Tuning a minibinder against YybR

The surface covered by this binder was a largely hydrophobic, helical face of YybR, a putative HTH-type transcriptional regulator from Coriobacteriia. The starting design, an 88-residue minibinder, laid three helices against it. Every structure and effect described here was predicted, and no binding measurements were involved.

The target sequence: MLTKEELPPCPVATCFQLFGNKWKIYIIQQLINRPMGFNALHRAIPGISQKVLSSNLKEMDAAGLITRTVIPETPIRTEYALSELGHSLMPIIDSLVEWGTDYQQLVRNS

The starting binder: SKAADEKLKKQLKASFPKFLKKFQKAVDDWEAFVIKRYAGDGGIVQFGKDLAKAFRAHKKAMAKAFDVAINAPNMRESMDKFIKEFFQ

Predicted structure:
Amino acid sequence: MLTKEELPPCPVATCFQLFGNKWKIYIIQQLINRPMGFNALHRAIPGISQKVLSSNLKEMDAAGLITRTVIPETPIRTEYALSELGHSLMPIIDSLVEWGTDYQQLVRNS
Amino acid sequence: SKAADEKLKKQLKASFPKFLKKFQKAVDDWEAFVIKRYAGDGGIVQFGKDLAKAFRAHKKAMAKAFDVAINAPNMRESMDKFIKEFFQ
């Protein structure tokens, strides 16, 4: 994740990790309409490990893209929601998804 | 077939620059939104400026990689690698 520290000297892989990481996109897509707990997110994103989900959620929380709320149940659970800042990124994400989809359609029709 | 490849190449050369313009506009609009909406929170504003800068660098990287891939001798293979790197 790119933060306030330093922009990397060769940005493709680093920029891709910031938003090219499919897990962050999938997490955002799951959180658009409602808050979700960790276990619900894990079930909703096929193929993600608990370790990878946890690390991505921590990065997104630190960046202010999601909010984290501790629910005092037995056992204690954590709930995540997309912040206003997180919601605001959707047009950028949508442009990437749209052209990637257009590419696949053009290849399929060729 | 060679004719299908040339048609695909023309279609991609037409659509990709339009996508880049749309991506750039979305980044510019987003940065402006963050600066205005979060005025007074210097941490969030600086994060937004830094992320917008990263998105613009990403746009440049995509443009360069697309140019290499679309002009490669094995265009379909090179385009598949480009898509895998940037869109998957």

Each candidate added mutations to the reference, the best design so far, which was initially the starting binder. Mutations always refer to the binder.

The first candidate combined L8E and W30F. Leu8 had rested on the target's Leu106 and Val107, while Trp30 lay against its Leu85, Ser88, Leu89 and Ile92 and hydrogen-bonded to Ser88. This binder was predicted to stick about as well as the reference, which stayed. Glu8 kept only Leu106. Phe30 preserved the packing without the hydrogen bond, suggesting that the bond was dispensable here.

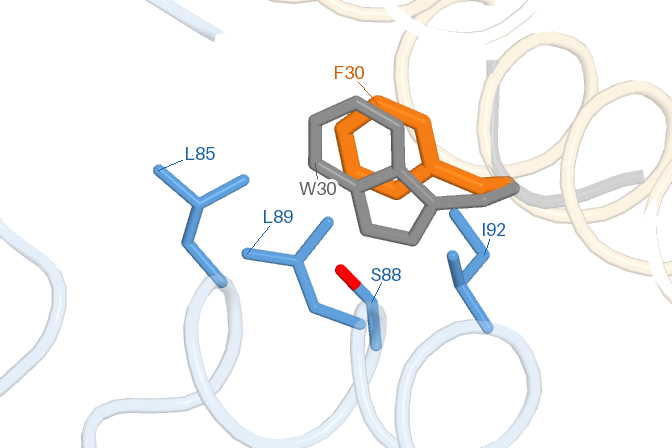
W30F beside Leu85, Ser88, Leu89 and Ile92, with the old side chain gray, the new one orange and target residues blue. These views use one predicted model apiece and draw its polar contacts as dashes; the text counts only contacts that most of the models share.

Next came L51Y and Q88T. Leu51 had packed against the target's Phe19, and Gln88 had only grazed its Gln104. The candidate was computed to engage about as tightly as the reference and was set aside. Tyr51 met the target's Cys15, Phe16 and Leu18 instead, apparently trading one hydrophobic contact site for another, while Thr88 remained peripheral.

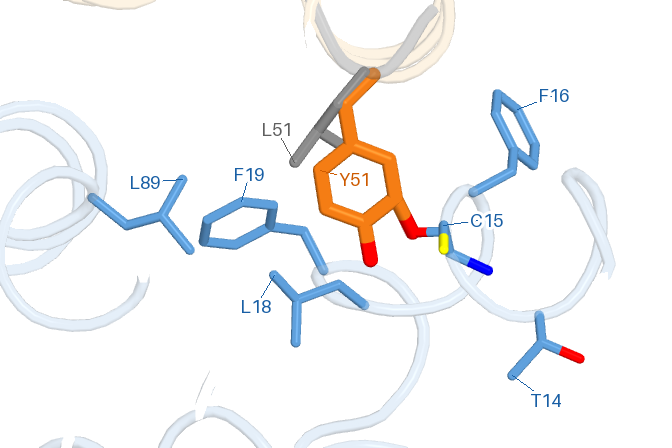
L51Y with the target's Cys15, Phe16, Leu18 and Phe19.

L8N, S15I and K53A changed the leucine on the target's Leu106 and Val107, a serine hydrogen-bonded to its Trp99, and a lysine with no steady partner. Together they left predicted binding as it was and were dropped. Asn8 retained Leu106 and hydrogen-bonded to the target's Ser110, which the binder's Arg76 released. Ile15 packed on Trp99, so these exchanges may have balanced out.

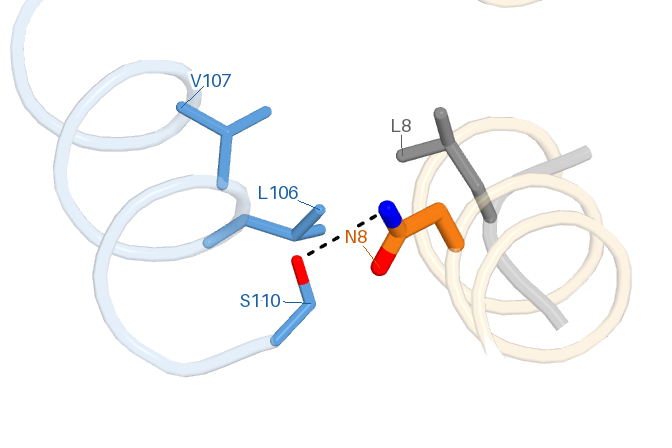
L8N near the target's Leu106, Val107 and Ser110.

F16M, A54S and A61S followed. The binder's Phe16 had leaned on the target's Trp99, Ala54 had brushed its Cys15, and Ala61 had no lasting contact. Under these mutations the modelled interface became neither stronger nor weaker, and the reference held. Met16 still packed on Trp99, a plausible job for a flexible hydrophobic chain, and the serines contributed little contact.

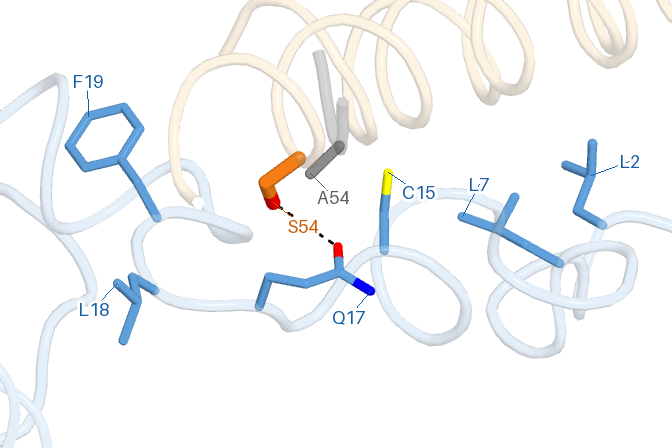
A54S near the target's Cys15, Gln17 and Leu18.

A57E and M62R put charges in place of an alanine without steady contacts and a methionine touching the target's Leu96. Basically, the pair pushed predicted binding nowhere and was not kept. Glu57 reached the target's Val12. Arg62 lost Leu96, but the binder's Phe86 picked it up, perhaps compensating.

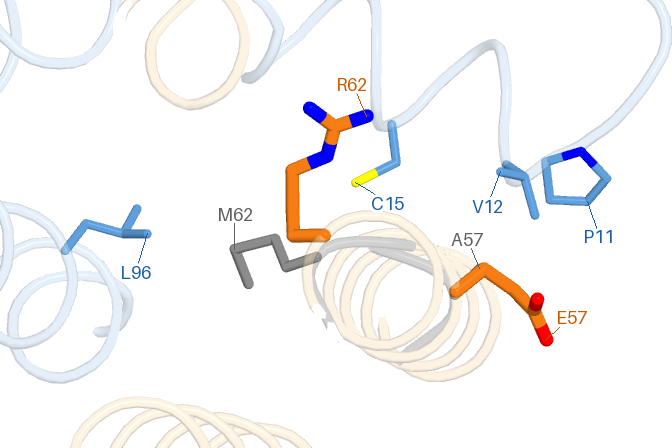
A57E and M62R with the target's Val12 and Leu96.

Another candidate carried F23M, Y38M and K53E. Phe23 had packed on the target's Ile92 and Leu96, Tyr38 had both packed on its Leu85 and hydrogen-bonded to that backbone, and Lys53 had no regular partner. The predicted outcome for engagement was a loss, so the reference stayed. Met23 only skimmed the surface, and neither Met38 nor Glu53 held a contact. Losing the aromatic rings probably mattered, though their separate costs were unknown.

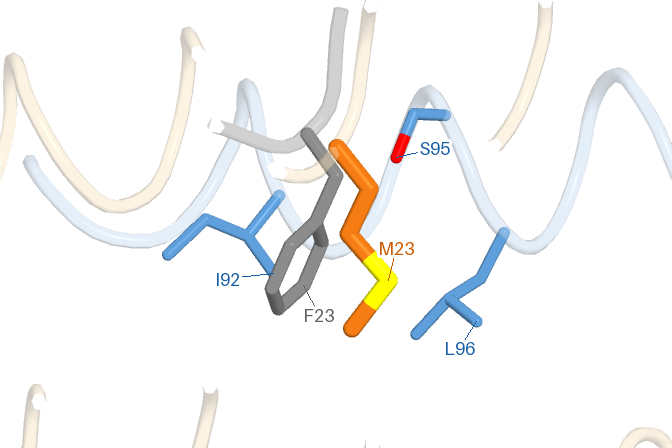
F23M beside the target's Ile92, Ser95 and Leu96.

A4L, K53R and F55Y altered two residues without steady contacts and a phenylalanine touching the target's Phe19, Leu89 and Ile92. This binder was expected to stick about as well as the reference and went no further. Tyr55 kept Phe19 and Ile92, so the ring seemingly still did most of its work. Leu4 barely reached the target, and Arg53 found no partner.

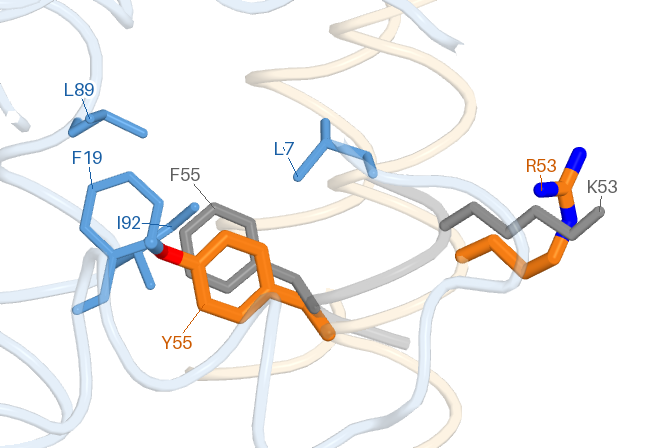
F55Y and K53R with the target's Phe19, Leu89 and Ile92.

Then came S15Y, D50Q and A57V. Of the old residues, only Ser15 had a stable contact, its hydrogen bond to the target's Trp99. Predicted engagement was about as tight as that of the reference, which remained. Tyr15 packed on Trp99 and the target's Asp102 and hydrogen-bonded to the latter. The binder's Phe82 lost Trp99, possibly cancelling the gain.

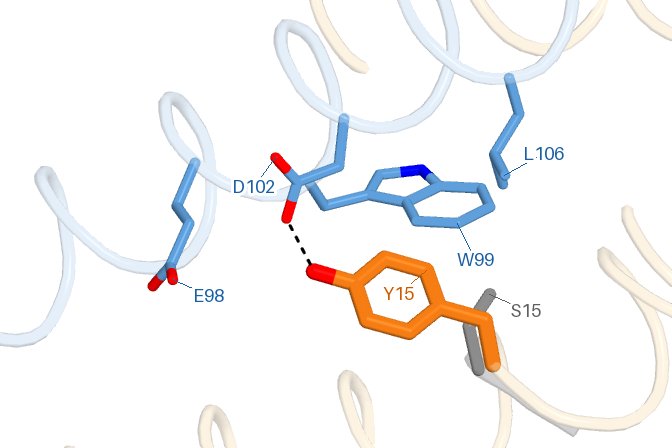
S15Y beside the target's Trp99 and Asp102.

A4D and M79F replaced an alanine with no firm contact and a methionine lying on the target's Tyr103. They left computed binding essentially unchanged and were not retained. Asp4 just grazed the target, and Phe79 barely met Tyr103, so the added ring apparently found no useful stacking.

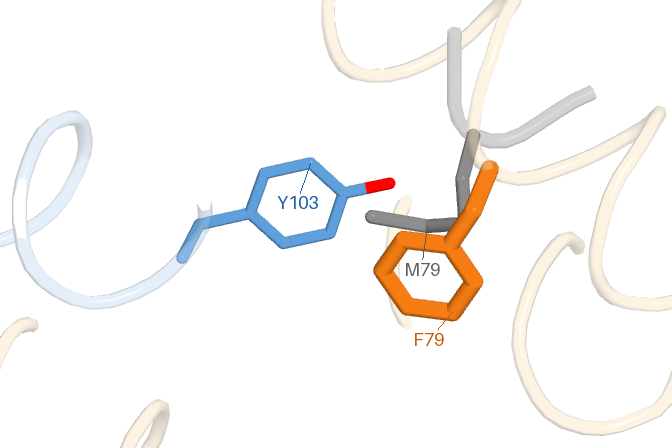
M79F beside the target's Tyr103.

F55L, H58N and I83Y arrived together. Phe55 had touched the target's Phe19, Leu89 and Ile92, His58 its Cys15 and Phe16, and Ile83 its Trp99 and Tyr103. Under this trio the predicted interface became stronger, and the candidate became the reference.

The binder shifted on the target. Tyr83 packed against the target's Gly100, Tyr103 and Gln104 and hydrogen-bonded to Gln104. Asn58 bonded to the target's Thr14 and touched its Gln17, while Leu55 kept only Ile92. The binder's Phe87 and Gln88 also formed backbone hydrogen bonds with the target's Cys10. Smaller side chains on the second helix may have let the binder resettle while the tyrosine filled space over a glycine, but no mutation could be credited individually.

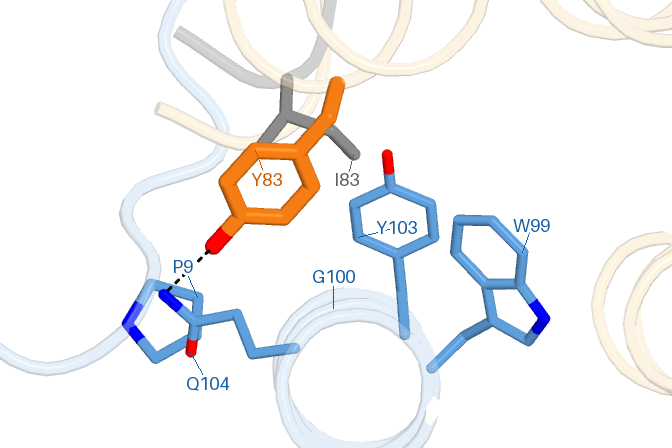
I83Y with the target's Trp99, Gly100, Tyr103 and Gln104.

On this reference, W30H was paired with A72S. Trp30 had hydrogen-bonded to the target's Ser88 and packed on it, Leu89 and Ile92, whereas Ala72 sat in a loop without steady contacts. Basically, predicted binding did not move, and neither did the reference. His30 reproduced those contacts, presumably because it also offers a flat ring with a hydrogen-bonding nitrogen.

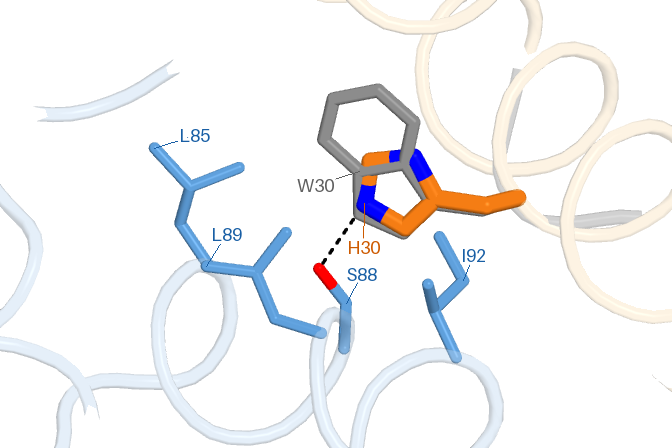
W30H among the target's Ser88, Leu89 and Ile92.

Q11E and V27I then accompanied W30H. Gln11 had touched the target's Leu106, Val27 its Ile92, and Trp30 the patch around its Ser88. The computed outcome for engagement was no change, and the set was dropped. Glu11 and His30 maintained their contacts, while Ile27 only brushed Ile92. Asn58 lost its bond to the target's Thr14 at no evident net cost.

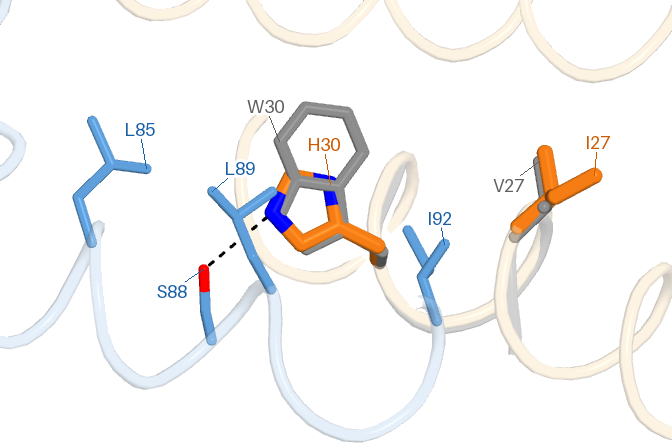
W30H and V27I near the target's Ser88, Leu89 and Ile92.

A4D, W30H and F33W changed the unengaged Ala4, the tryptophan at the target's Ser88, and a phenylalanine on its Glu84 and Ser88. This binder was predicted to stick about as well as the reference, which was kept. His30 and Trp33 held the same partners as before, so the larger ring at 33 seemed to reach nothing new.

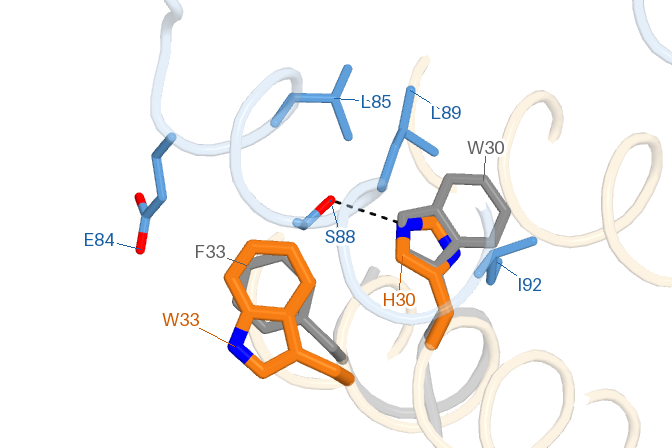
W30H and F33W with the target's Glu84, Ser88 and Ile92.

L51P, F66I and F87V came next. Leu51 had packed on the target's Leu18 and Phe66 on its Trp99. Phe87 had covered its Leu96, Trp99 and Gly100 and made a backbone bond with Cys10. The candidate was modelled to engage less tightly than the reference and was discarded. The binder shifted, Pro51 and Val87 made only glancing contacts, and Ile66 lost its hold. Reduced aromatic packing and a proline straining the second helix were both plausible causes.

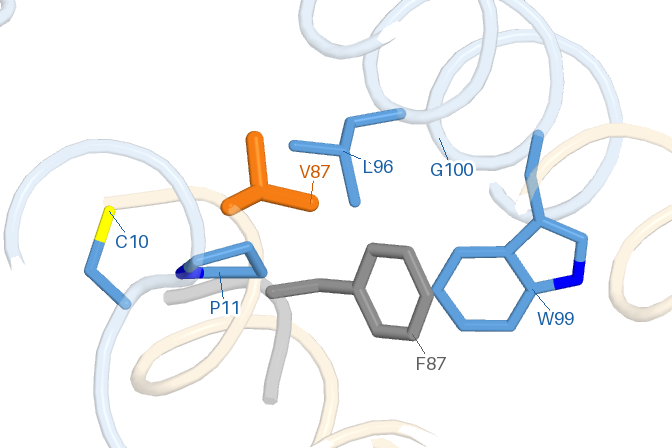
F87V near the target's Cys10, Leu96, Trp99 and Gly100.

In the candidate with L12F, F33I and F86I, the old Leu12 had touched the target's Tyr103, Phe33 its Glu84 and Ser88, and Phe86 lightly its Cys10 to Ala13. These mutations weakened predicted binding and were rejected. The binder moved, Phe12 switched to the target's Trp99 and Leu106, and neither isoleucine kept a steady contact. Swapping rings for branched side chains may have disturbed the fit, but Phe12 could also have been responsible.

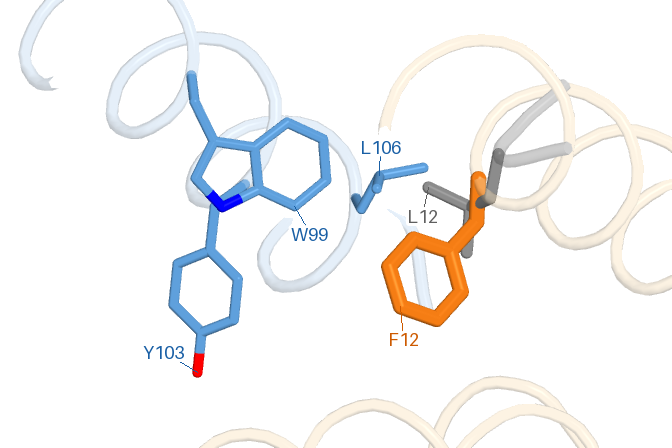
L12F among the target's Trp99, Tyr103 and Leu106.

F33Y, A54E and F82W followed. Phe33 had lain on the target's Glu84 and Ser88, Ala54 had grazed its Gln17, and Phe82 had packed on its Trp99. Under this set the computed interface grew neither stronger nor weaker, so the reference stood. Tyr33 hydrogen-bonded to Glu84, Glu54 bonded to the target's backbone at Gln17 and Leu18, and Trp82 kept Trp99. Contacts lost by the binder's Asn58, Met62 and Phe66 may have offset the new bonds.

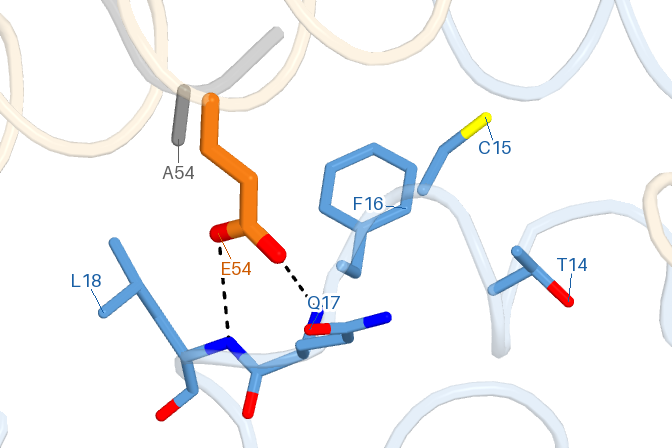
A54E near the target's Phe16, Gln17 and Leu18.

P17E and W30H replaced a first-helix proline with no steady target contact and the tryptophan on the target's Ser88, Leu89 and Ile92. Basically, they pushed expected binding neither up nor down and were left behind. Glu17 found no partner and His30 again matched the tryptophan, which probably explained the tie.

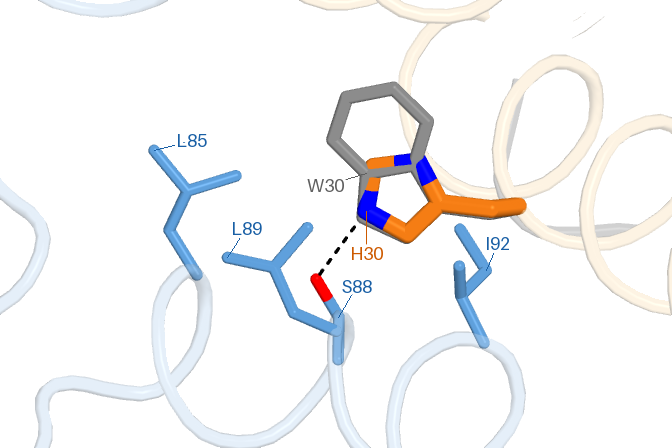
W30H beside the target's Ser88, Leu89 and Ile92.

L8V and F47M changed the leucine on the target's Leu106 and Val107 and a phenylalanine that lacked steady contacts in this reference. The predicted outcome was no change in engagement, and the reference remained. Val8 kept only Leu106, and Met47 grazed the target's Leu85. As with glutamate and asparagine at position 8, losing Val107 seemed affordable.

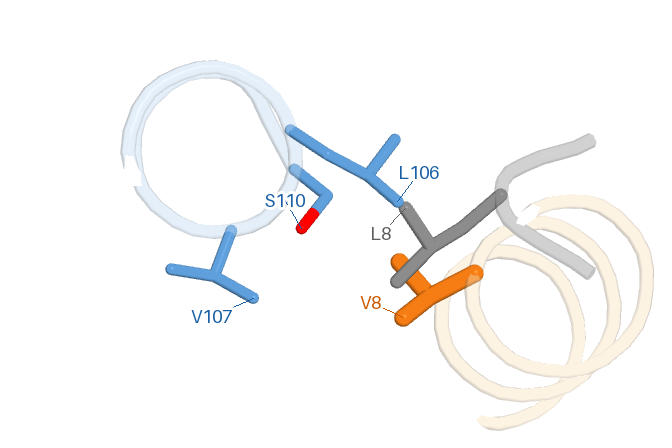
L8V near the target's Leu106 and Val107.

W30H was also combined with V34F. Trp30 had occupied the patch at the target's Ser88, Leu89 and Ile92, and Val34 had barely reached its Leu85. This binder was predicted to stick far better than the reference and replaced it.

His30 kept the familiar contacts, while Phe34 packed on both Leu85 and Leu2 of the target. The binder shifted, and its Tyr38 packed on the target's Met1 and hydrogen-bonded to the Leu2 backbone, although Phe33 and Arg37 let go of the target's Glu84. Since W30H had repeatedly appeared in ties, V34F was the likelier driver, perhaps by securing the target's N-terminus against the helical face. It was never tried alone, so the smaller His30 may have helped.

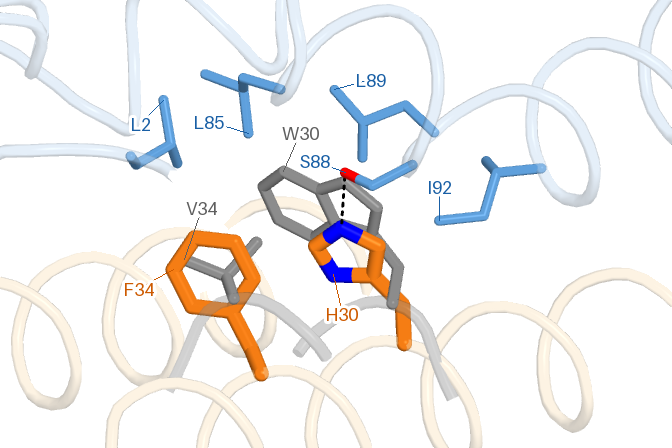
W30H and V34F with the target's Leu2, Leu85, Ser88, Leu89 and Ile92.

That candidate was the best overall. It carried W30H, V34F, F55L, H58N and I83Y, and was predicted to bind far better than the starting design, with a confidently modelled interface.

The final binder: SKAADEKLKKQLKASFPKFLKKFQKAVDDHEAFFIKRYAGDGGIVQFGKDLAKALRANKKAMAKAFDVAINAPNMRESMDKFYKEFFQ

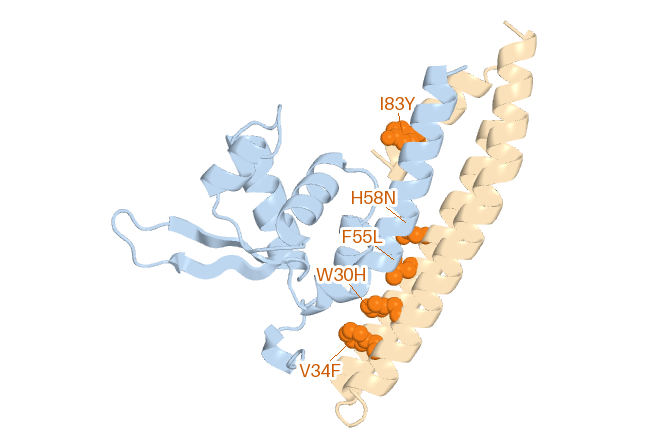
The final complex, with the target pale blue, the binder pale orange and side chains that differ from the start as orange spheres.

For this target, the predictions favored broad hydrophobic coverage with aromatic rings at key sites. The binder's Phe19, Phe23 and Phe87 covered the target's strip from Ile92 to Gly100, with Phe16 and Phe82 on its Trp99. Tyrosine at 83 suited the target's Gly100, Tyr103 and Gln104. At the other end, the predictions favored phenylalanine at 34 and tyrosine at 38 against the target's N-terminus, with a ring at 30 over its Ser88, Leu89 and Ile92. The second helix met the target's early residues through hydrophobic Ile44, Phe47, Leu51 and Leu55 and the compact, polar Asn58.

Binder positions 4, 8 and 15 tolerated varied side chains, and extra hydrogen bonds did not reliably improve predicted binding. The predictions argued against combinations that replaced aromatic rings at 23 and 38, at 66 and 87, or at 33 and 86, and for caution with proline at 51, although none of those changes was tested alone.